The target is the DUF7882 domain-containing protein from Plantibacter, and the binder is a nanobody. Residues are numbered sequentially along each chain, not by an antibody scheme.

Target sequence: MGFLRLGALRSQVDDQTLAQLEHVILTRMLDDQSFRLQLHRGRFHSSEPVTVSPEQPIVFAFDAEFEPPIDERMAAEMLEEIEITGGLHVVVA

Starting nanobody sequence: QVQLQESGGGLVQAGGSLRLSCAASGSISSRNAMGWYRQAPGKQREFVAISAYNIIIIAGSVKGRFTISRDNAKNTVYLQMNSLEPEDTAVYYCNVRLGPPDYWGQGTQVTVSA

Modelled complex:
């Protein structure tokens, strides 16, 4: 399991999902475009939503020796969700 | 054009610490990725830690032991390496991404003895 640290959010995230999030978050941060992120673990456990912004450090720690390749279609869909709603909901294992 | 100068490598006993520095000459923004890769004899080069803007990316094999930091005013990236193990022995390369092309340093040797 990889690891995401973002403000108060500290969560284990599988490396594939972490790679998708890295791509999406870096894309938004390079344009200084904040958004809301909420992680969902199963049916009954959700993180509090957090603001992803350039004013705070974000750490991606991958479990494997190499980052997995991203699914570019899924990354585009995640970016579109943010554009439409201002937020992103991600299901983690 | 960018030139990279690594420093801080050397020989250290297991459990020890080293701090690598990489100073970049030329025009670099805080948005450009700067980071560290390493290559041990007979192995492929692997990523260690990367800093880009407010984002840090770190390899699981060094998480909790290595810390990347950056001084944008000096165009310098640092790798603080703690709790060193013999398997950390490698040539450590600084990298800067400026689109294409990427820029690489000449490397600095880190050797961790048992």

Everything below, structures and outcomes alike, is computed by a structure prediction model, and none of it has been tested in the lab.

## Trial 1: I56E/I57T

I56E/I57T is the first variant whose binding to the target is assessed, and that binding is predicted to be much weaker than that of the working design, here the starting nanobody. Both positions lie in the binder's second CDR loop (CDR2). I56 pairs backbone to backbone with the target's I58 and F60 and rests its side chain on V59, while I57 lies against E22 and F62. The model finds no reliable placement for the variant, so its new contacts cannot be read. A charged glutamate is probably a poor replacement for an oily side chain beside V59, but the pair does not show which substitution does the harm. The starting nanobody remains the working design.

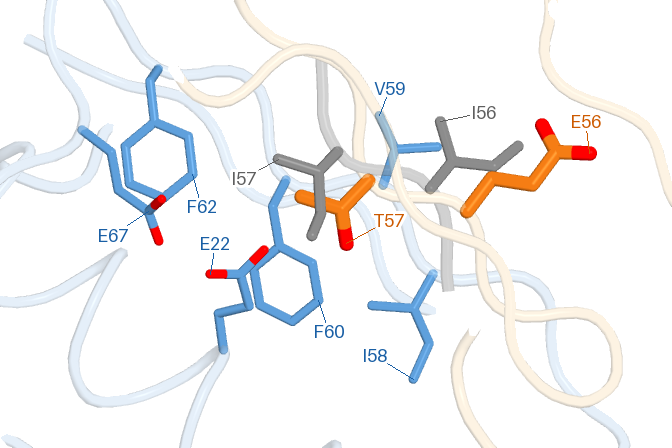
Close-up of I56E and I57T, with the old side chains in gray, the new ones in orange and target residues including E22, V59, F60 and F62 in blue. Each close-up shows one of several predicted models, with close polar atoms joined by dashes; the text follows the consensus of the predictions, so the two can differ.

## Trial 2: I57V/I58A

For I57V/I58A, the predicted outcome is a large loss of affinity. In the working design, the binder's I57 covers the target's E22 and F62. Its neighbor I58 packs on A61 and forms backbone hydrogen bonds with F60 and F62, extending the strand-like pairing. With both side chains trimmed, the model no longer settles on a binding pose. Valine is a mild change and alanine a larger one, so lost oily surface may contribute, though the two effects cannot be separated. The working design stays as it was.

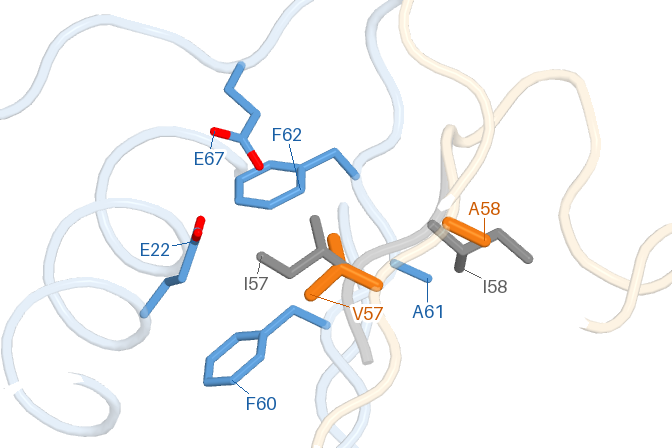
Close-up of I57V and I58A, with the variant laid onto the earlier design's pose, near the target's E22, F60, A61 and F62.

## Trial 3: R31H/A59V

After R31H/A59V, the binder is predicted to bind much more loosely. R31, in the first CDR loop (CDR1), does several jobs in the working design: its side chain hydrogen-bonds to the backbone of the target's L30, packs on L30 and forms a salt bridge with D32. A59, in CDR2, makes only marginal contact with F62. The variant has no dependable predicted pose. Histidine carries a positive charge less reliably than arginine, which may weaken the attraction to D32, but A59V could also contribute. Neither substitution is carried forward.

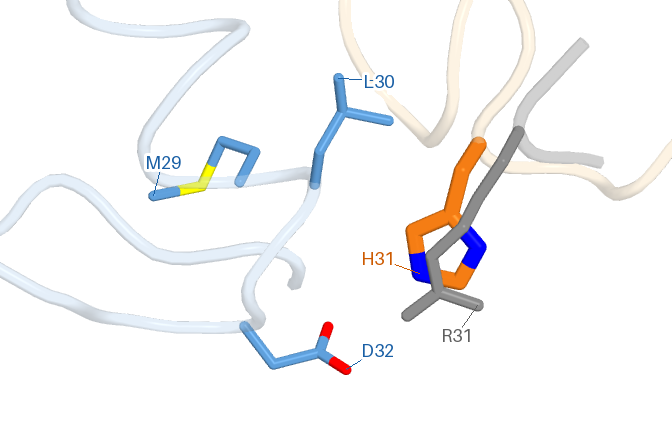
Close-up of R31H beside the target's M29, L30 and D32.

## Trial 4: I55V/I58Y

Relative to the working design, I55V/I58Y is predicted to bind better. Both substitutions are in CDR2. At position 55, the smaller valine keeps its packing on the target's L26 and F60 but gives up I25 and M29. At position 58, tyrosine keeps the backbone pairing with F60 and F62 and the contact with A61, and adds packing on V59.

Elsewhere, the binder's Y53 now reaches L30 and G60 gains a backbone hydrogen bond with A64, while K63 loses its contact with F3. The broad aromatic ring at 58 may help by covering more of the strand, but the predicted gain belongs to the pair. This variant becomes the working design.

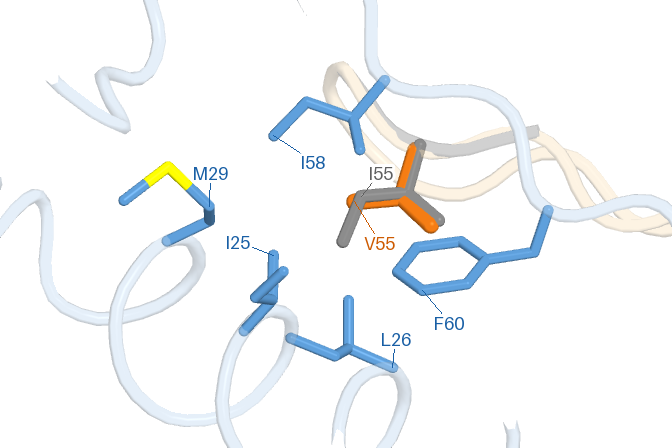
Close-up of I55V near the target's I25, L26, M29, I58 and F60.

## Trial 5: Y53Q

Y53Q is assessed next, and its predicted binding to the target is much weaker than that of the working design. Y53 is a CDR2 residue that packs on the target's M29, L30, D32 and P54 and also hydrogen-bonds to D32. With glutamine there, the predicted pose falls apart. Glutamine can still form hydrogen bonds but has no aromatic ring, so the likeliest loss is the broad packing surface. The working design keeps Y53.

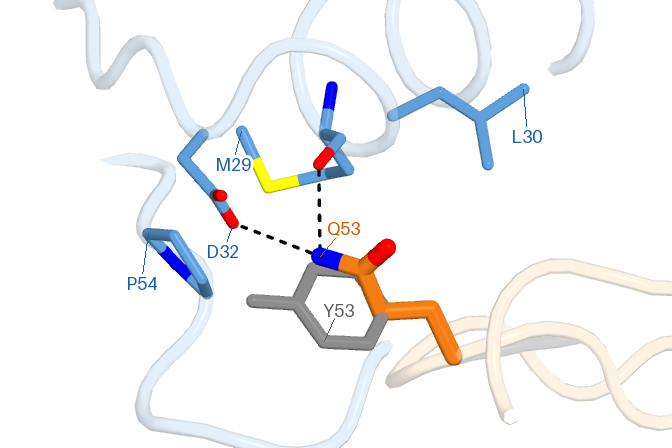
Close-up of Y53Q beside the target's M29, L30, D32 and P54.

## Trial 6: N54D

For N54D, the predicted outcome is a large loss of affinity. In the working design, the side chain of N54 hydrogen-bonds to the backbone of the target's S53 and Q56 and packs on M29 and P54, while its own backbone pairs with the target's I58. The substitution is nearly neutral in size but swaps a neutral amide for a negative charge, and the model can no longer place the binder with confidence. The charge may disturb the hydrogen bonding that asparagine provides. N54 stays.

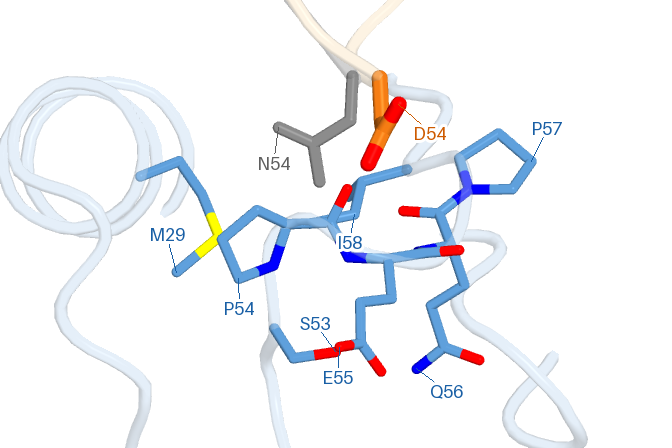
Close-up of N54D, with the variant laid onto the earlier design's pose, near the target's M29, S53, P54, Q56 and I58.

## Trial 7: Y53S/I57V

After Y53S/I57V, the binder is expected to bind far more loosely. Y53 supplies aromatic packing and a hydrogen bond to the target's D32, while I57 now packs on E22, F60 and F62. Neither new side chain can be assigned contacts, because the predicted complex has no trustworthy arrangement. Serine is small and has no ring, so it probably leaves much of tyrosine's surface unfilled. The part played by I57V remains unknown, and the working design is unchanged.

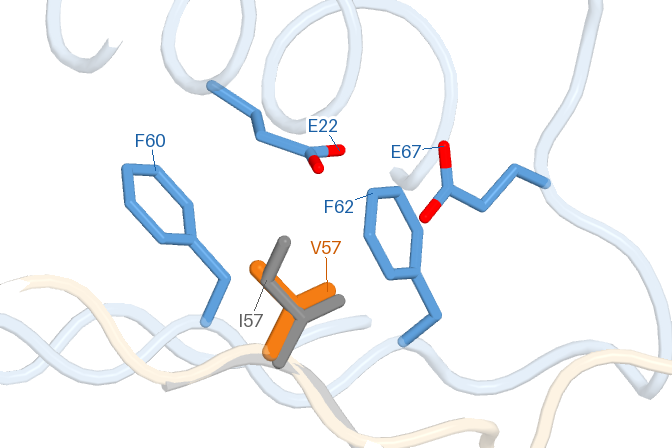
Close-up of I57V near the target's E22, F60, F62 and E67.

## Trial 8: R31M/N54I

Relative to the working design, R31M/N54I is predicted to bind much worse. Both substitutions replace a polar side chain with an oily one. R31 holds the target's D32 through a salt bridge and the backbone of L30 through a hydrogen bond; N54 holds the backbone of S53 and Q56. Neither methionine nor isoleucine has a side chain that can replace those polar links, which may be why no stable pose emerges. The shares of the two cannot be told apart, and both are dropped.

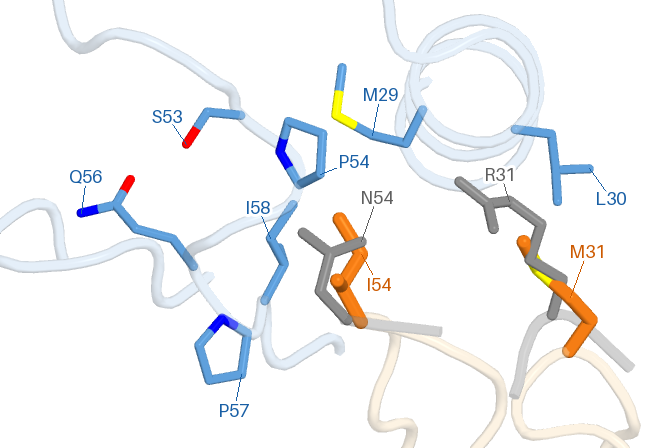
Close-up of R31M and N54I near target residues including L30, S53, P54, Q56 and I58.

## Trial 9: Y58L

Y58L is a single substitution in CDR2, and its predicted binding to the target is much weaker than that of the working design. Y58 packs on the target's V59 and A61 while its backbone pairs with F60 and F62. Leucine is oily but lacks the aromatic ring, and the model offers no firm pose. Loss of the ring may matter, yet the starting nanobody held its pose with isoleucine here, so the contacts do not fully explain so large a drop. Y58 is retained.

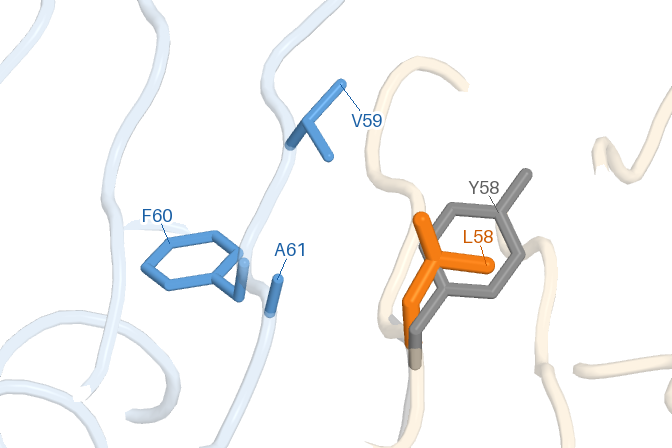
Close-up of Y58L beside the target's V59, F60 and A61.

## Trial 10: I57T

For I57T, the predicted outcome is a gain of affinity. Threonine keeps the packing that I57 had on the target's E22, F60 and F62, and adds a hydrogen bond to E22. A side chain that is part oily and part polar plausibly suits this spot, where a charged glutamate sits beside two phenylalanines. As the only substitution made, it accounts for the whole predicted gain. T57 joins the working design.

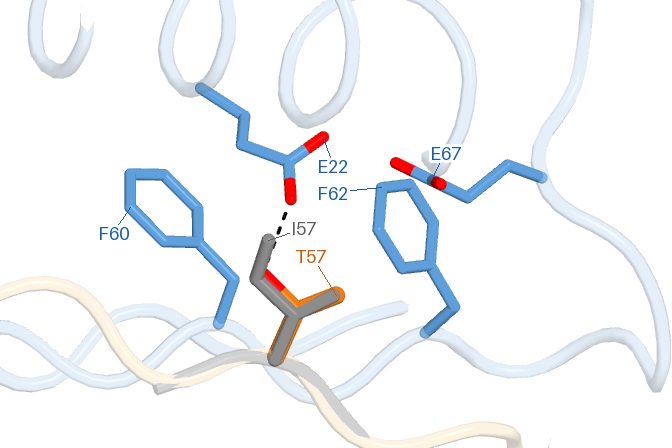
Close-up of I57T near the target's E22, F60, F62 and E67.

## Trial 11: N54R/T57S

After N54R/T57S, the binder is predicted to bind much more loosely. N54 is the CDR2 residue that hydrogen-bonds to the backbone of the target's S53 and Q56; T57 bonds to E22 and packs on E22, F60 and F62. The variant's pose is too uncertain to show what either new side chain does. Arginine is much longer than asparagine and charged, so it may not fit the same place, but serine's effect is not isolated. The working design keeps N54 and T57.

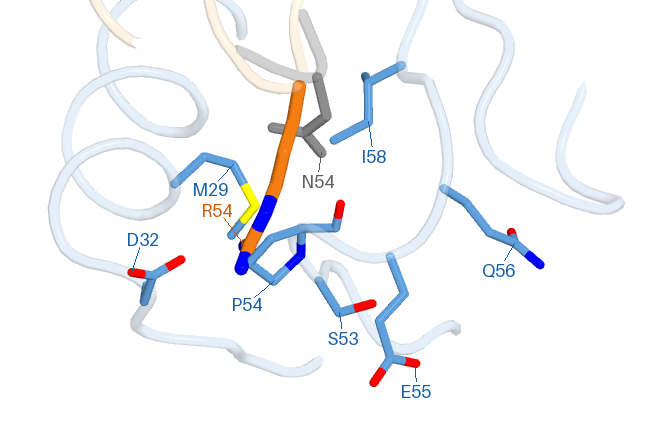
Close-up of N54R, with the variant laid onto the earlier design's pose, near target residues including M29, D32, S53, P54 and Q56.

## Trial 12: R31N/Y53F

Relative to the working design, R31N/Y53F is expected to bind much worse. This time the pose can be read. N31 makes no lasting contact with the target, so the salt bridge with D32 and the hold on L30 both vanish. F53 still packs on M29 and L30 and adds L26, but loses D32 and P54.

The binder's N54 shifts too, hydrogen-bonding to the backbone of P54 instead of S53, and V55 gains contacts with M29 and I58. The added oily contacts apparently do not repay the lost polar ones. Both substitutions are set aside.

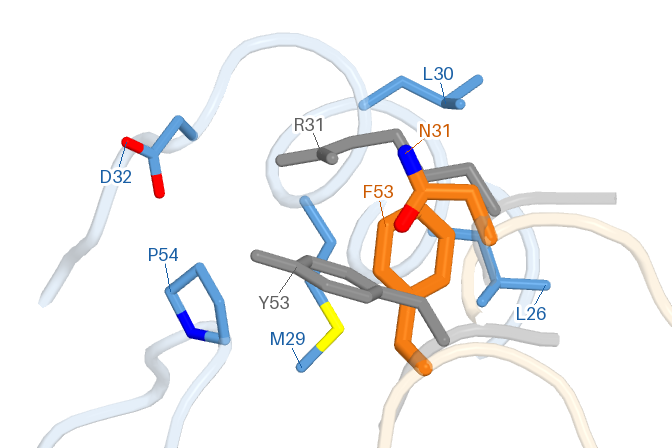
Close-up of R31N and Y53F near the target's L26, M29, L30, D32 and P54.

## Trial 13: Y53L/V55I

Y53L/V55I is the variant assessed here, and its predicted binding to the target is weaker than that of the working design. L53 keeps packing on M29 and L30 but loses D32 and P54. I55 keeps L26 and F60 and gains I25 and I58. Away from the substitutions, R31 loses its salt bridge with D32 and T57 its packing on E22. More oily contact at 55 seems not to offset the loss of tyrosine's ring and hydroxyl at 53. The working design holds.

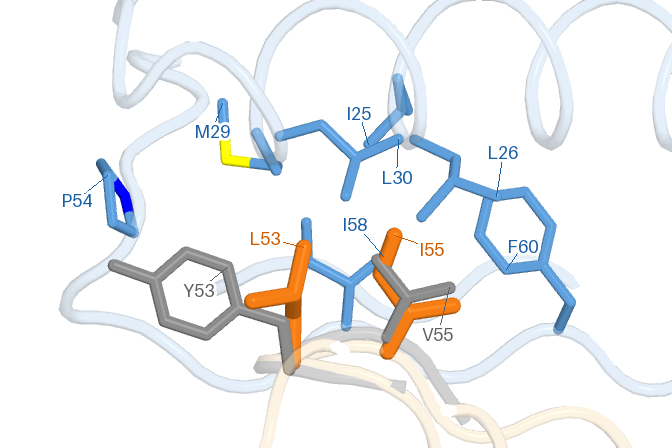
Close-up of Y53L and V55I near target residues including I25, L26, M29, L30 and F60.

## Trial 14: Y53L

For Y53L alone, the predicted outcome is a large loss of affinity. The leucine again packs on the target's M29 and L30 only, without D32 or P54, and the same losses appear at R31 and T57. V55 picks up I58. Leucine's lack of a ring and a hydroxyl is a plausible cause. The predicted fall is larger than with V55I alongside, which hints that isoleucine at 55 softens the damage when leucine is at 53. Y53 remains.

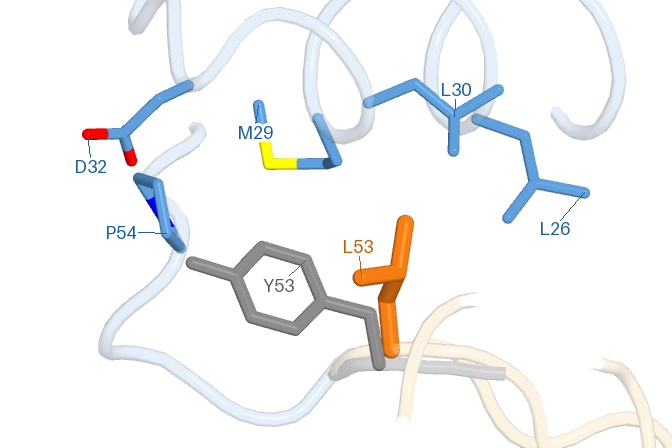
Close-up of Y53L beside the target's L26, M29, L30, D32 and P54.

## Trial 15: R31L/T57S

After R31L/T57S, the binder is predicted to bind more loosely. L31 still packs on the target's L30 but has neither the hydrogen bond to its backbone nor the salt bridge with D32. S57 keeps the hydrogen bond to E22 but not the packing on E22, F60 and F62. New contacts with E65 appear from the binder's A59 and S61, while Y58 loses A61. The missing charge at 31 and missing methyl at 57 may both contribute to the predicted loss. Neither change is kept.

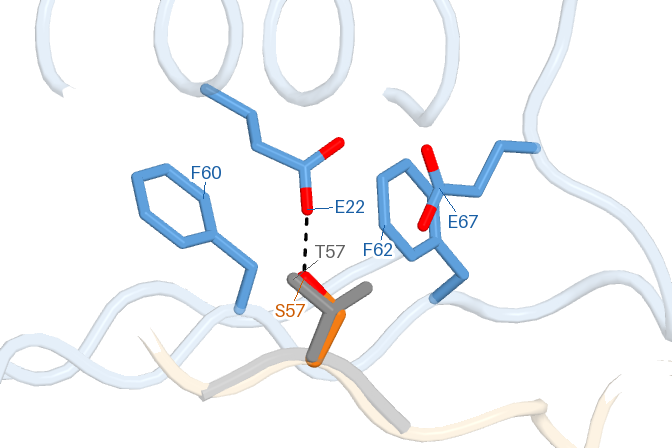
Close-up of T57S near the target's E22, F60, F62 and E67.

## Trial 16: I56F/Y58G

Relative to the working design, I56F/Y58G is predicted to bind much worse. I56 contributes backbone pairing with the target's I58 and F60; Y58 adds its own pairing with F60 and F62, plus packing on V59 and A61. No pose for the variant can be trusted. Glycine has no side chain to cover V59 and A61, a likely weakness, though the bulkier phenylalanine may also interfere. The working design is unchanged.

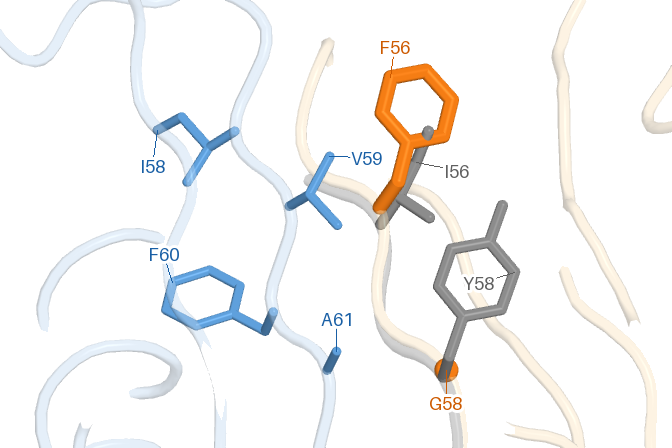
Close-up of I56F and Y58G along the target's I58, V59, F60 and A61.

## Trial 17: Y53F/Y58R

Y53F/Y58R is assessed next, and its predicted binding to the target is weaker than that of the working design. F53 gains L26 but loses the hydrogen bond to D32 and the packing on D32 and P54. R58 keeps the backbone pairing and A61, but not V59. N54 again shifts, bonding to the backbone of E55 and losing S53, M29 and P54. Loss of tyrosine's hydroxyl at 53 is one plausible cost; the pair leaves its share open. Both tyrosines stay.

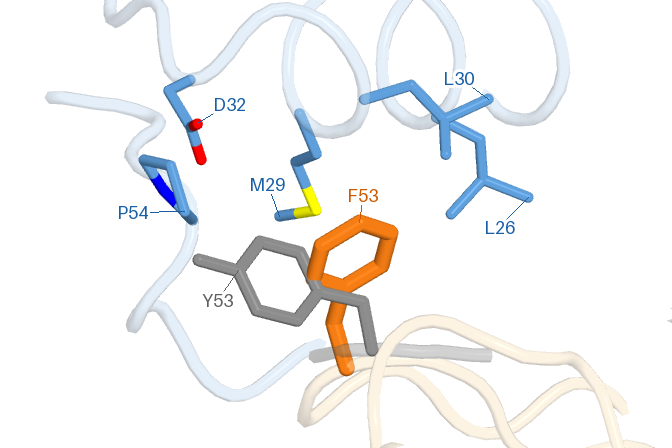
Close-up of Y53F near the target's L26, M29, L30, D32 and P54.

## Trial 18: R31K/A52I

For R31K/A52I, the predicted outcome is a gain of affinity. K31 preserves all of arginine's roles: the hydrogen bond to the backbone of L30, the packing there and the salt bridge with D32. In CDR2, I52 now packs on the target's L26, which A52 hardly reached. K63 also gains a salt bridge with D63, while Y53 loses L30 and T57 loses its packing on E22. The extra oily contact at 52 is a likely contributor, but the substitutions are not separated. Both enter the working design.

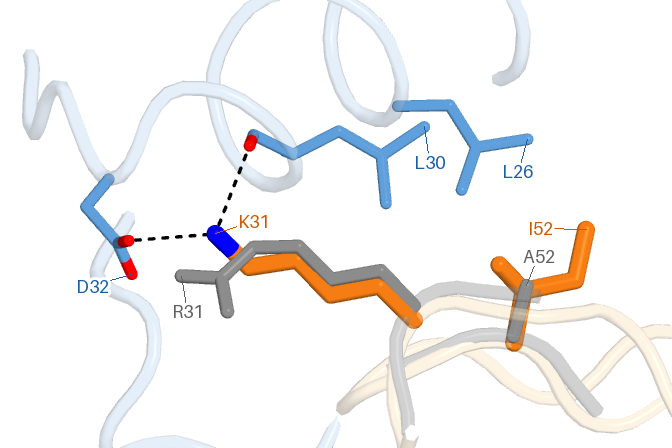
Close-up of R31K and A52I near the target's L26, L30 and D32.

## Trial 19: N54I/Y58M

After N54I/Y58M, the binder is expected to bind much more loosely. I54 still packs on the target's M29 and P54, adds I58 and keeps the backbone pairing, but its side chain cannot hydrogen-bond to the backbone of S53 and Q56. M58 keeps its pairing and A61 but loses V59. The lost polar links at 54 probably matter, although Y58M may share the blame. The working design stands.

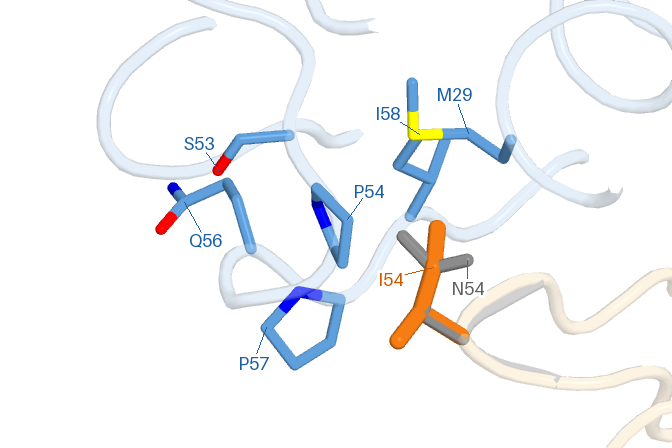
Close-up of N54I near the target's M29, S53, P54, Q56, P57 and I58.

## The best design

The best design is the R31K/A52I variant, which also carries I55V, I57T and I58Y from earlier trials. It is predicted to bind far better than the starting nanobody.

Final nanobody sequence: QVQLQESGGGLVQAGGSLRLSCAASGSISSKNAMGWYRQAPGKQREFVAISIYNVITYAGSVKGRFTISRDNAKNTVYLQMNSLEPEDTAVYYCNVRLGPPDYWGQGTQVTVSA

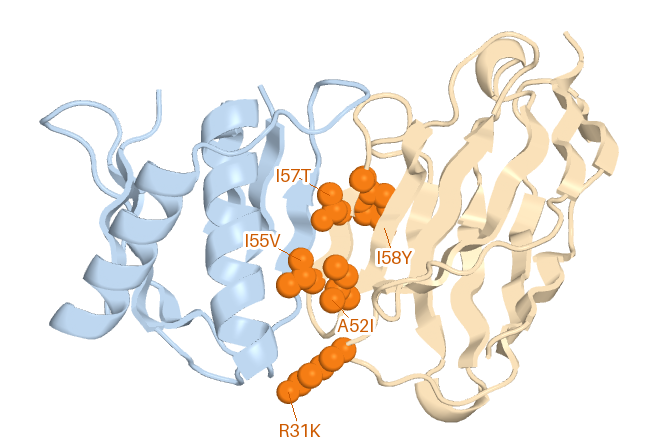
The whole final complex, with the target in pale blue, the binder in pale orange and the side chains that differ from the start shown as orange spheres.

## What this target wants from a binder

The predictions favor a CDR2 that pairs with the target's strand from I58 to F62 through its backbone, with side chains suited to each neighbor. Position 53 wants tyrosine: glutamine and leucine each fail alone, and phenylalanine and serine fare badly in pairs. Position 54 wants asparagine, which holds the backbone of S53 and Q56; aspartate fails alone, while arginine and isoleucine lose in company.

Position 57 favors threonine, which meets both E22 and the nearby phenylalanines. Position 58 favors tyrosine over leucine, though its advantage over the original isoleucine was seen only together with I55V. At 55, a modest aliphatic side chain is enough. At 52, isoleucine looks promising against L26, but it was tested only alongside R31K.

Position 31 wants a long, positively charged side chain for D32 and L30. Histidine, methionine, asparagine and leucine all accompany predicted losses, though never alone. The predictions advise against giving up that charge, adding a negative one at 54, or trading Y53's mixed character for plain oiliness. Position 56 is less clear, since glutamate and phenylalanine were tried only in losing pairs. The binder's E46, close to the target's like-charged E65, was never changed and remains an open question.